# Design review: a nanobody against NifW

The target is the nitrogenase-stabilizing/protective protein NifW from Anaeromyxobacter.

Target sequence: MGRALEAVRKLDLPRLFAYFGVEADLQRVEASRPAIAARFDAEVRELVRLCPALRERERFTLLREALRLAYEVGTRTVEGAGAAR

Starting nanobody, numbered sequentially rather than by an antibody scheme: QVQLVESGGGLVQAGGSLRLSCAASERTFNRWSMGWFRQAPGKEREFVAAILLRIGYTDYADSVKGRFTISRDNNKNTISLQMNSLKPEDTAVYYCAARRFLDSSYSEGTFDHWGQGTQVTVSS

A model of the two together, with the target as the first chain:
Amino acid sequence: MGRALEAVRKLDLPRLFAYFGVEADLQRVEASRPAIAARFDAEVRELVRLCPALRERERFTLLREALRLAYEVGTRTVEGAGAAR
Amino acid sequence: QVQLVESGGGLVQAGGSLRLSCAASERTFNRWSMGWFRQAPGKEREFVAAILLRIGYTDYADSVKGRFTISRDNNKNTISLQMNSLKPEDTAVYYCAARRFLDSSYSEGTFDHWGQGTQVTVSS
């Protein structure tokens, strides 16, 4: 398996933001931790099915984008649908 | 909210070529993938081709591999479908579709935005 997927298996959520270089407010991460983790896990499960066809740089890029999406979705879910308006 | 607009459909002789385009209304909308589906009269809508917008990874239905090529132009927020060696069984309404979340399947239910469709007719 690739280096990025190994990092996903080994690192806790705050360290994953650092590893992938995704900007995040750590207080918001902790407030929304279960929602972020659940979405990220769902994205990772789908990405693993694509892994045989992907190069390591592509895996890193998709995992970074999956983490960014999970942060956006997870914080919006916890902070309410109208907060961003 | 993303809106998708297809163009490039028409009538063509068997063995001919057509190029479809799909323009998306928003570049900042974070979509994992876009793709093409088609629906022939009396049949279910079926997957044709998809592209992961961030990395350009492509996938195709077996029935079109080697004949169709999906591509993207991130600057114009557009995907295209080059269709070569067209057959009468390629006759269908072709739909552009997009989805927010990653999914390894290409069932139509995993796509959350759809265009209105463009007719492609291949005569023998």
């Amino acid at each position: 398996m690739g280096r990025a997927l190994e990092a996903v298996r080994k690192l806790d959520l705050p360290r994953l933001f650092a590893y992938f270089g995704v900007e995040a407010d750590l207080q918001r991460v902790e407030a929304s931790r279960p929602a972020i983790a659940a979405r990220f896990d769902a994205e990772v499960r789908e990405l693993v099915r694509l892994c045989p066809a992907l190069r390591e740089r592509e895996r890193f890029t998709l995992l970074r984008e999956a983490l960014r999406l999970a942060y956006e979705v997870g914080t919006r879910t916890v902070e309410g649908a109208g907060a961003a308006r | 909210q993303v809106q998708l607009v297809e163009s490039g459909g028409g009538l063509v002789q068997a063995g001919g070529s057509l190029r479809l385009s799909c323009a998306a209304s928003e570049r900042t909308f974070n979509r994992w993938s876009m793709g093409w589906f088609r629906q022939a009269p009396g049949k279910e809508r079926e997957f044709v081709a998809a592209i992961l917008l961030r990395i350009g990874y492509t996938d195709y239905a077996d029935s079109v591999k080697g004949r169709f090529t999906i591509s993207r132009d991130n600057n114009k927020n557009t995907i295209s479908l080059q269709m070569n060696s067209l057959k009468p069984e390629d006759t269908a309404v072709y739909y552009c579709a997009a989805r927010r979340f990653l999914d390894s399947s290409y069932s139509e239910g995993t796509f959350d935005h759809w265009g209105q469709g463009t007719q492609v007719t291949v005569s023998s």

All structures and effects described here come from computational prediction, not measurement.

## 1. Leu52→Ile

Predicted binding by the Leu52→Ile mutant surpasses that of the starting design. In the binder's CDR2, leucine only grazes target Leu50 and Leu62, whereas isoleucine rests against Leu62. Branching nearer the backbone may fit this hydrophobic patch better. Although binder Leu102 loses its packing against target Glu46, the mutant becomes the reference, the design on which further mutations are made.

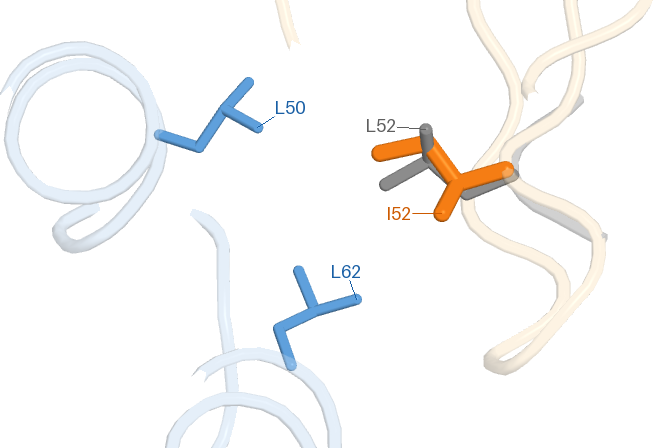
Leu52→Ile beside target Leu50 and Leu62, with the old side chain gray, the new one orange and target residues blue. Throughout, dashed lines are the polar contacts of just the one model drawn; the discussion ignores those that don't recur across predictions.

## 2. Phe101→Met

The predicted outcome of Phe101→Met for target engagement is a large loss. The CDR3 phenylalanine lies against target Arg39, Glu43, Leu69 and Val73, while the methionine mutant cannot be placed reliably. A flexible chain may suit this surface less well than a flat ring.

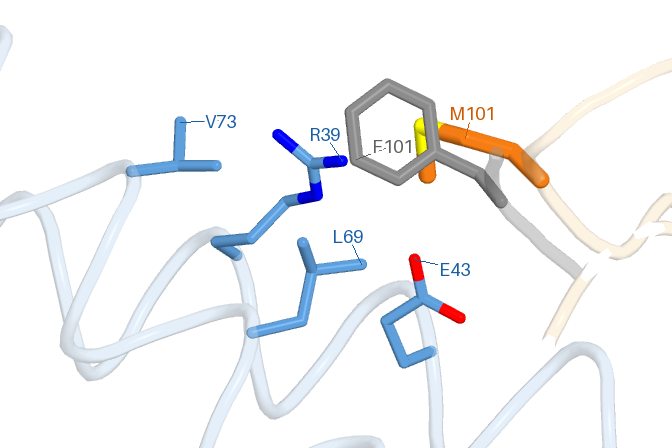
Phe101→Met with target Arg39, Glu43, Leu69 and Val73.

## 3. Arg100→Pro

When Arg100→Pro is introduced into the reference, modelled binding declines sharply. This CDR3 arginine contacts target Leu69 but sits near the like charge of target Arg76. Proline removes that charge, yet no dependable pose emerges, perhaps because the long side chain helps position the loop.

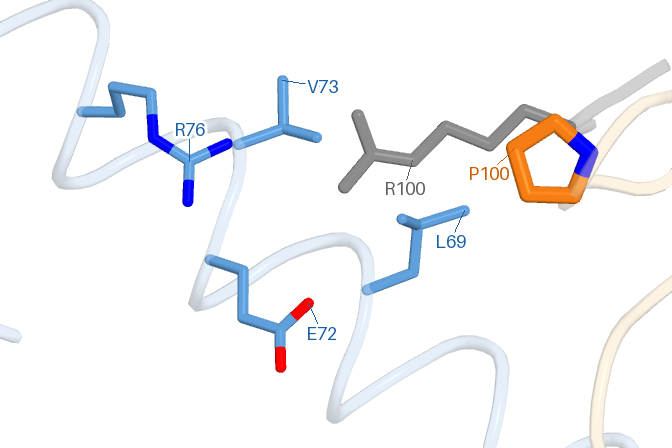
Arg100→Pro with target Leu69, Glu72, Val73 and Arg76.

## 4. Arg100→Ser

By the model's reckoning, the Arg100→Ser mutant is a much weaker binder than the reference. Serine lacks proline's backbone constraint but also leaves the pose uncertain. This suggests that what arginine supplies, including its reach to target Leu69, outweighs any repulsion from target Arg76.

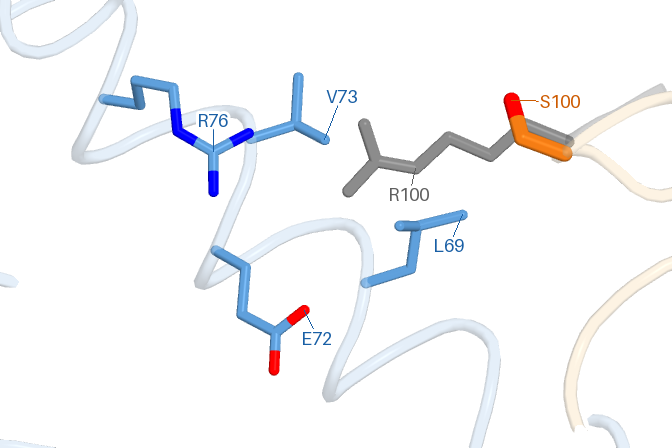
Arg100→Ser with target Leu69, Glu72, Val73 and Arg76.

## 5. Asp103→Ser

Set against the reference, Asp103→Ser comes out better in predicted binding. The CDR3 aspartate holds a negative charge close to target Glu46, whereas neutral serine just brushes that residue. Relief of repulsion probably contributes, and the mutation joins the reference.

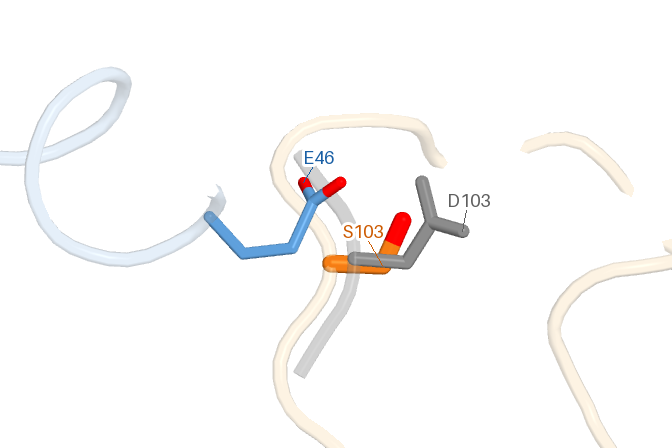
Asp103→Ser beside target Glu46.

## 6. Phe101→Tyr

Computed binding by the Phe101→Tyr mutant resembles that of the reference. Both rings lie against target Arg39, Glu43 and Leu69, and the added hydroxyl brings no evident benefit. Phenylalanine stays.

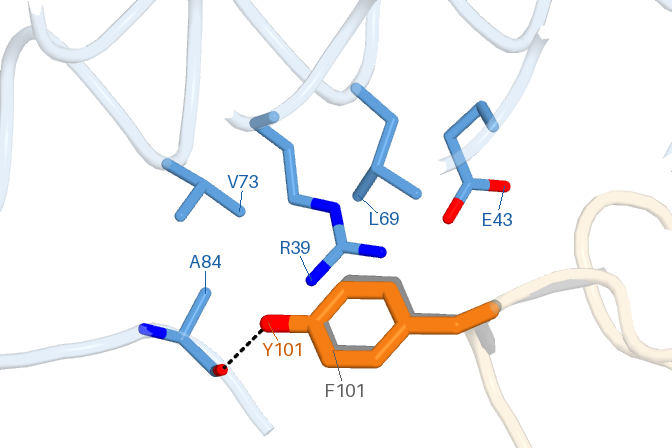
Phe101→Tyr with target Arg39, Glu43, Leu69, Val73 and Ala84.

## 7. Arg31→Lys

For Arg31→Lys, the expected result is a large loss of engagement. In the reference, this CDR1 arginine forms salt bridges with target Glu65 and Glu72 and lies against target Arg68 despite their shared charge. Lysine keeps the charge but yields no reliable complex, so spanning both glutamates may require arginine's broad guanidinium group.

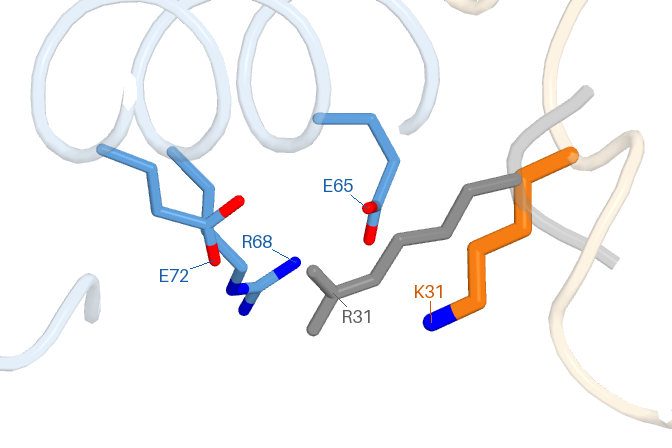
Arg31→Lys with target Glu65, Arg68 and Glu72.

## 8. Arg31→Asn + Arg54→Leu

With Arg31→Asn + Arg54→Leu in place, predicted binding falls steeply. Binder Arg31 pairs with target Glu65 and Glu72, and Arg54 in CDR2 also pairs with Glu65. Neither replacement can form a salt bridge, and the mutant has no well-defined pose. Losing Arg31 could be enough, given the lysine result, but the two effects are not separated.

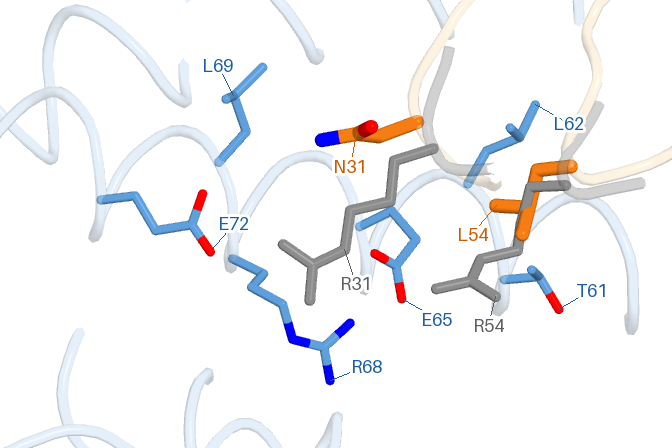
Arg31→Asn + Arg54→Leu with target Thr61, Leu62, Glu65, Arg68, Leu69 and Glu72.

## 9. Arg54→Ile + Tyr57→Trp

The model rates the Arg54→Ile + Tyr57→Trp mutant a stronger binder than the reference. Isoleucine gives up the salt bridge to target Glu65 but still packs there, adds contact with target Thr61, and removes a positive charge near target Arg68. Tryptophan, also in CDR2, covers target Ala53 and Leu54 as tyrosine does.

Better packing, reduced repulsion or the larger ring could each help, so neither mutation can take the credit alone. Both are carried into the reference.

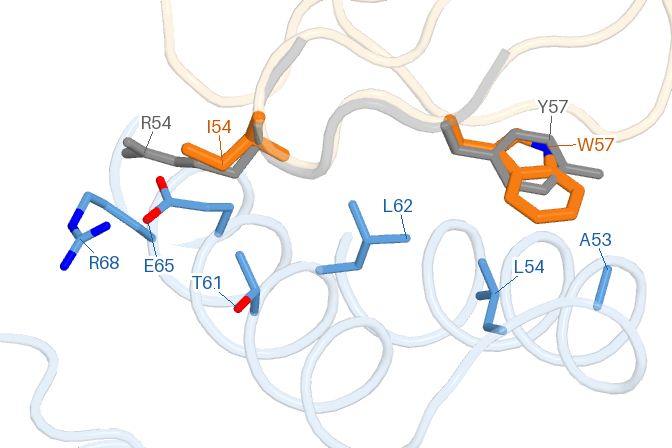
Arg54→Ile + Tyr57→Trp with target Ala53, Leu54, Thr61, Leu62, Glu65 and Arg68.

## 10. Arg31→Tyr + Phe101→Leu

Compared with the new reference, Arg31→Tyr + Phe101→Leu is predicted to bind far worse. It removes both the charge that pairs with target Glu65 and Glu72 and the ring that meets target Arg39, Glu43, Leu69 and Val73. No trustworthy pose results, and each mutation's share of the loss is unknown.

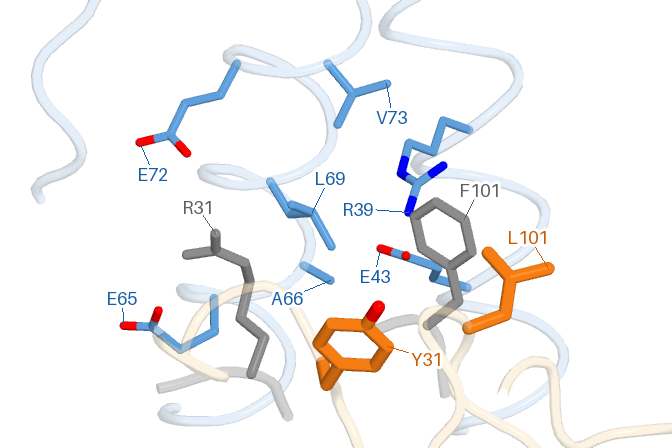
Arg31→Tyr + Phe101→Leu with target Arg39, Glu43, Glu65, Leu69, Glu72 and Val73.

## 11. Ile55→Trp

Modelled binding by the Ile55→Trp mutant trails far behind that of the reference. This CDR2 isoleucine nestles against target Glu58, Thr61 and Leu62. With tryptophan the binder's placement becomes uncertain, possibly because the indole is too bulky for the site.

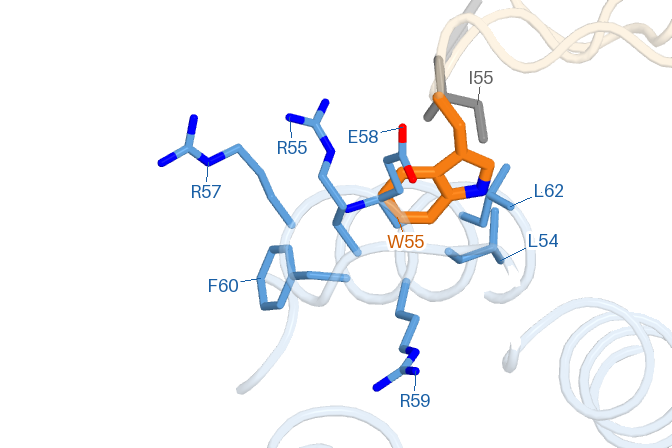
Ile55→Trp, overlaid on the reference pose, with target residues including Leu54, Glu58 and Leu62.

## 12. Ser104→Gly

The computed effect of Ser104→Gly on engagement is a large loss. The CDR3 serine hydrogen-bonds to target Glu46 through both backbone and side chain, and leans on target Arg49. Glycine keeps only glancing contact with either, and binder Arg31 loses its salt bridge to target Glu65. The missing hydroxyl and a looser backbone may both weaken the loop's anchorage.

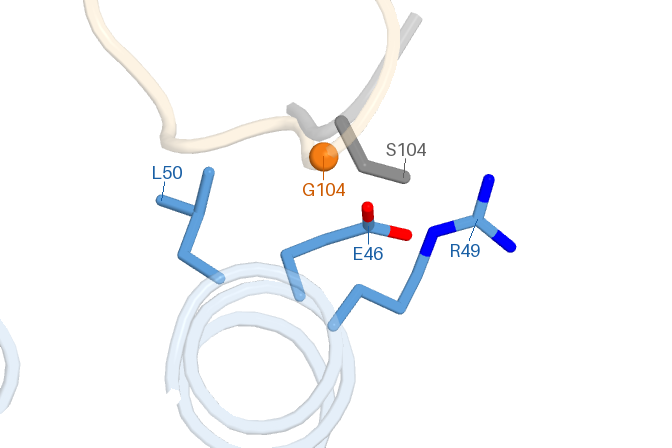
Ser104→Gly with target Glu46, Arg49 and Leu50.

## 13. Ser103→Ala

When Ser103→Ala is introduced, predicted binding drops sharply. Serine skims target Glu46 and alanine skims Glu46 and Leu50, so the local contacts explain little. Nearby, binder Leu102 loses its backbone hydrogen bond to target Glu43, and binder Phe101 trades contact with target Arg39 for Glu65. Serine may therefore support the shape of CDR3 as well as avoiding a negative charge.

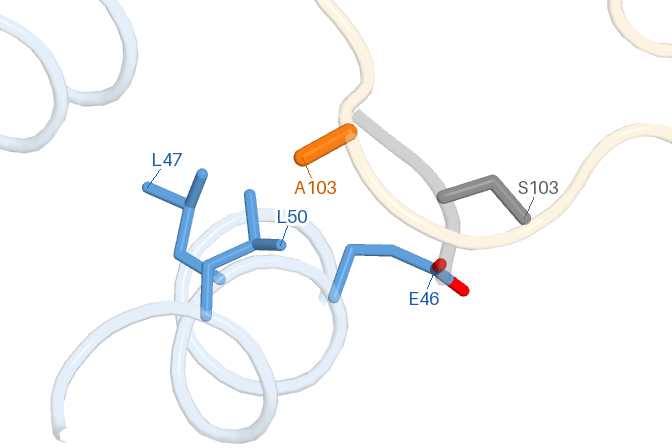
Ser103→Ala with target Glu46, Leu47 and Leu50.

## 14. Asn30→Arg

In the model's estimate, the Asn30→Arg mutant binds about as well as the reference. Neither side chain at this CDR1 position makes lasting contact with the target, so the added charge apparently finds no partner. Asparagine is retained.

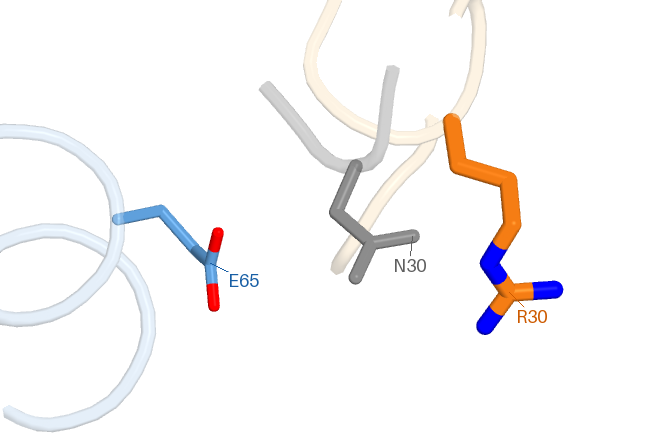
Asn30→Arg with target Glu65.

## 15. Phe101→Gly

Against the reference, Phe101→Gly is roughly equivalent in predicted binding. The ring's packing against target Arg39, Glu43, Leu69 and Val73 dwindles to faint contact with the first three, while binder Arg100 gains a salt bridge to target Glu72. That bridge may compensate, and the poor methionine result evidently reflects more than the absence of a ring. The reference keeps phenylalanine.

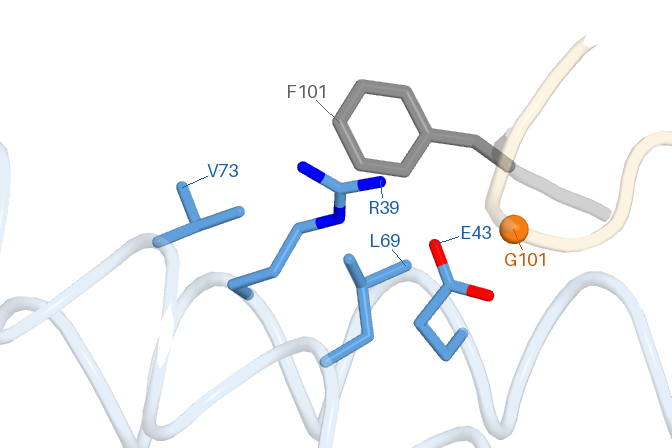
Phe101→Gly with target Arg39, Glu43, Leu69 and Val73.

## 16. Ile55→Pro

Expected binding by the Ile55→Pro mutant falls far short of the reference. Isoleucine's fit against target Glu58, Thr61 and Leu62 gives way to an unresolved pose. Proline is nonpolar, but its ring reaches less far and may distort CDR2.

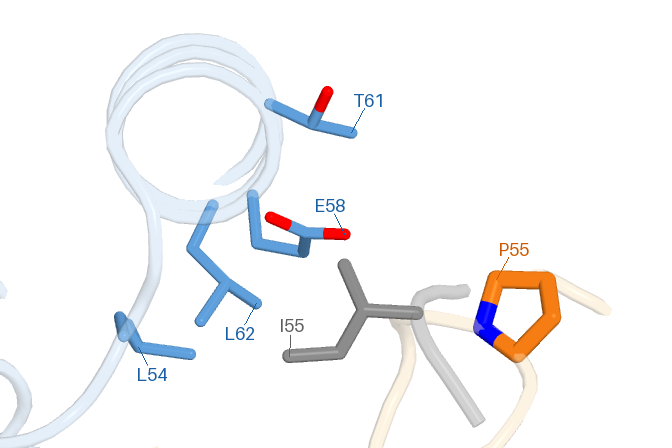
Ile55→Pro with target Leu54, Glu58, Thr61 and Leu62.

## 17. Ile54→Phe

The modelled outcome of Ile54→Phe is a large loss of engagement. Isoleucine contacts target Thr61 and Glu65, while phenylalanine retains only Glu65, and binder Arg31 loses its salt bridge to target Glu72. The larger ring may unsettle the neighbouring charge pairs, suggesting that shape matters here as well as hydrophobicity.

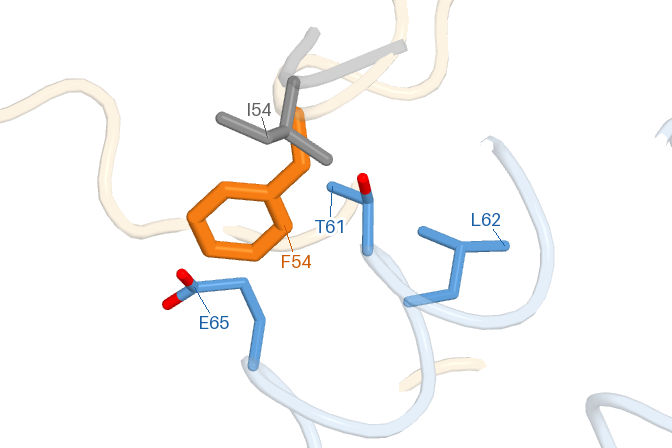
Ile54→Phe with target Thr61, Leu62 and Glu65.

## 18. Ile55→His

On introducing Ile55→His, computed binding declines steeply. A polar ring replaces the aliphatic contact with target Glu58, Thr61 and Leu62, and the model finds no convincing arrangement. Histidine probably matches the site poorly in both shape and polarity.

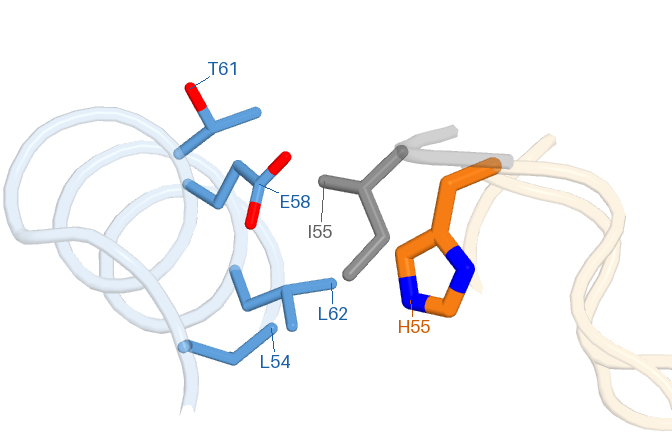
Ile55→His with target Leu54, Glu58, Thr61 and Leu62.

## 19. Ile55→Gln

By the model's reckoning, the Ile55→Gln mutant binds far more weakly than the reference. Flexible, polar glutamine gives no reliable pose in place of isoleucine's packing against target Glu58, Thr61 and Leu62. Together with tryptophan, proline and histidine, it points to a preference for a compact, branched hydrophobic side chain.

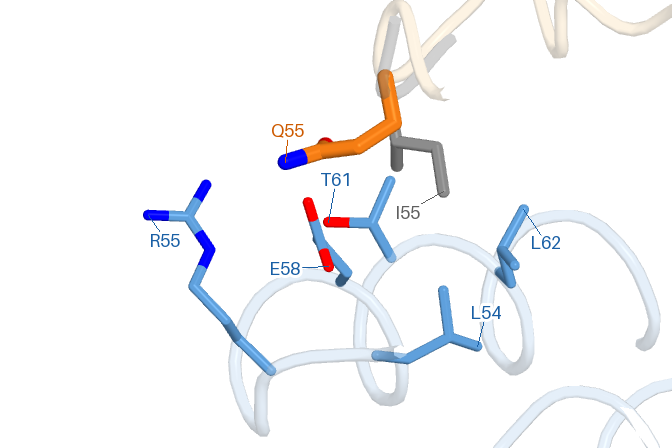
Ile55→Gln, overlaid on the reference pose, with target Leu54, Arg55, Glu58, Thr61 and Leu62.

## The resulting design

The best design carries Leu52→Ile + Arg54→Ile + Tyr57→Trp + Asp103→Ser. It is predicted to bind far better than the starting nanobody, and its interface is modelled with confidence.

Final sequence: QVQLVESGGGLVQAGGSLRLSCAASERTFNRWSMGWFRQAPGKEREFVAAIILIIGWTDYADSVKGRFTISRDNNKNTISLQMNSLKPEDTAVYYCAARRFLSSSYSEGTFDHWGQGTQVTVSS

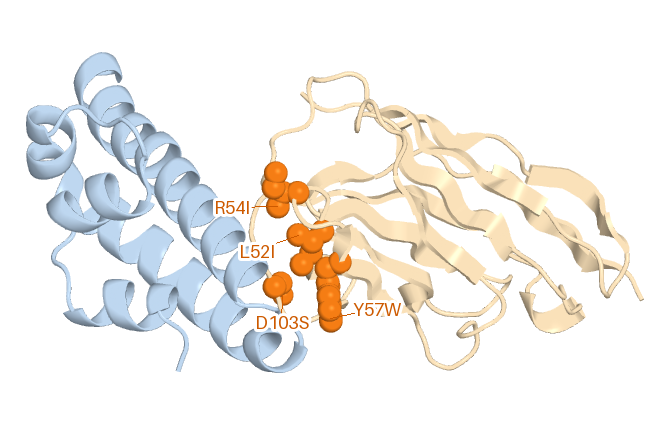
The final complex, with the target pale blue, the binder pale orange and side chains that differ from the start as orange spheres.

## What NifW wants from a binder

On this largely helical surface, the predictions favor specific polar anchors alongside closely fitted hydrophobic side chains. In CDR1, they favor Arg31 bridging target Glu65 and Glu72, a role that even lysine does not fill.

In CDR2, they favor isoleucine at 52, 54 and 55, around target Glu58, Thr61, Leu62 and Glu65. Binder Trp57 covers target Ala53 and Leu54, although it and binder Ile54 show a gain only as a pair. Phenylalanine at 54 is disfavored, as are bulky, polar or proline replacements at 55.

In CDR3, the favored design keeps Arg100, the Leu102 backbone hydrogen bond to target Glu43, and the Ser104 hydrogen bonds to target Glu46. Position 103 does better with small, polar serine than with aspartate or alanine. Position 101 accepts phenylalanine or tyrosine, and even glycine, possibly through a compensating salt bridge. The predictions argue against proline or serine at 100, methionine at 101 and glycine at 104.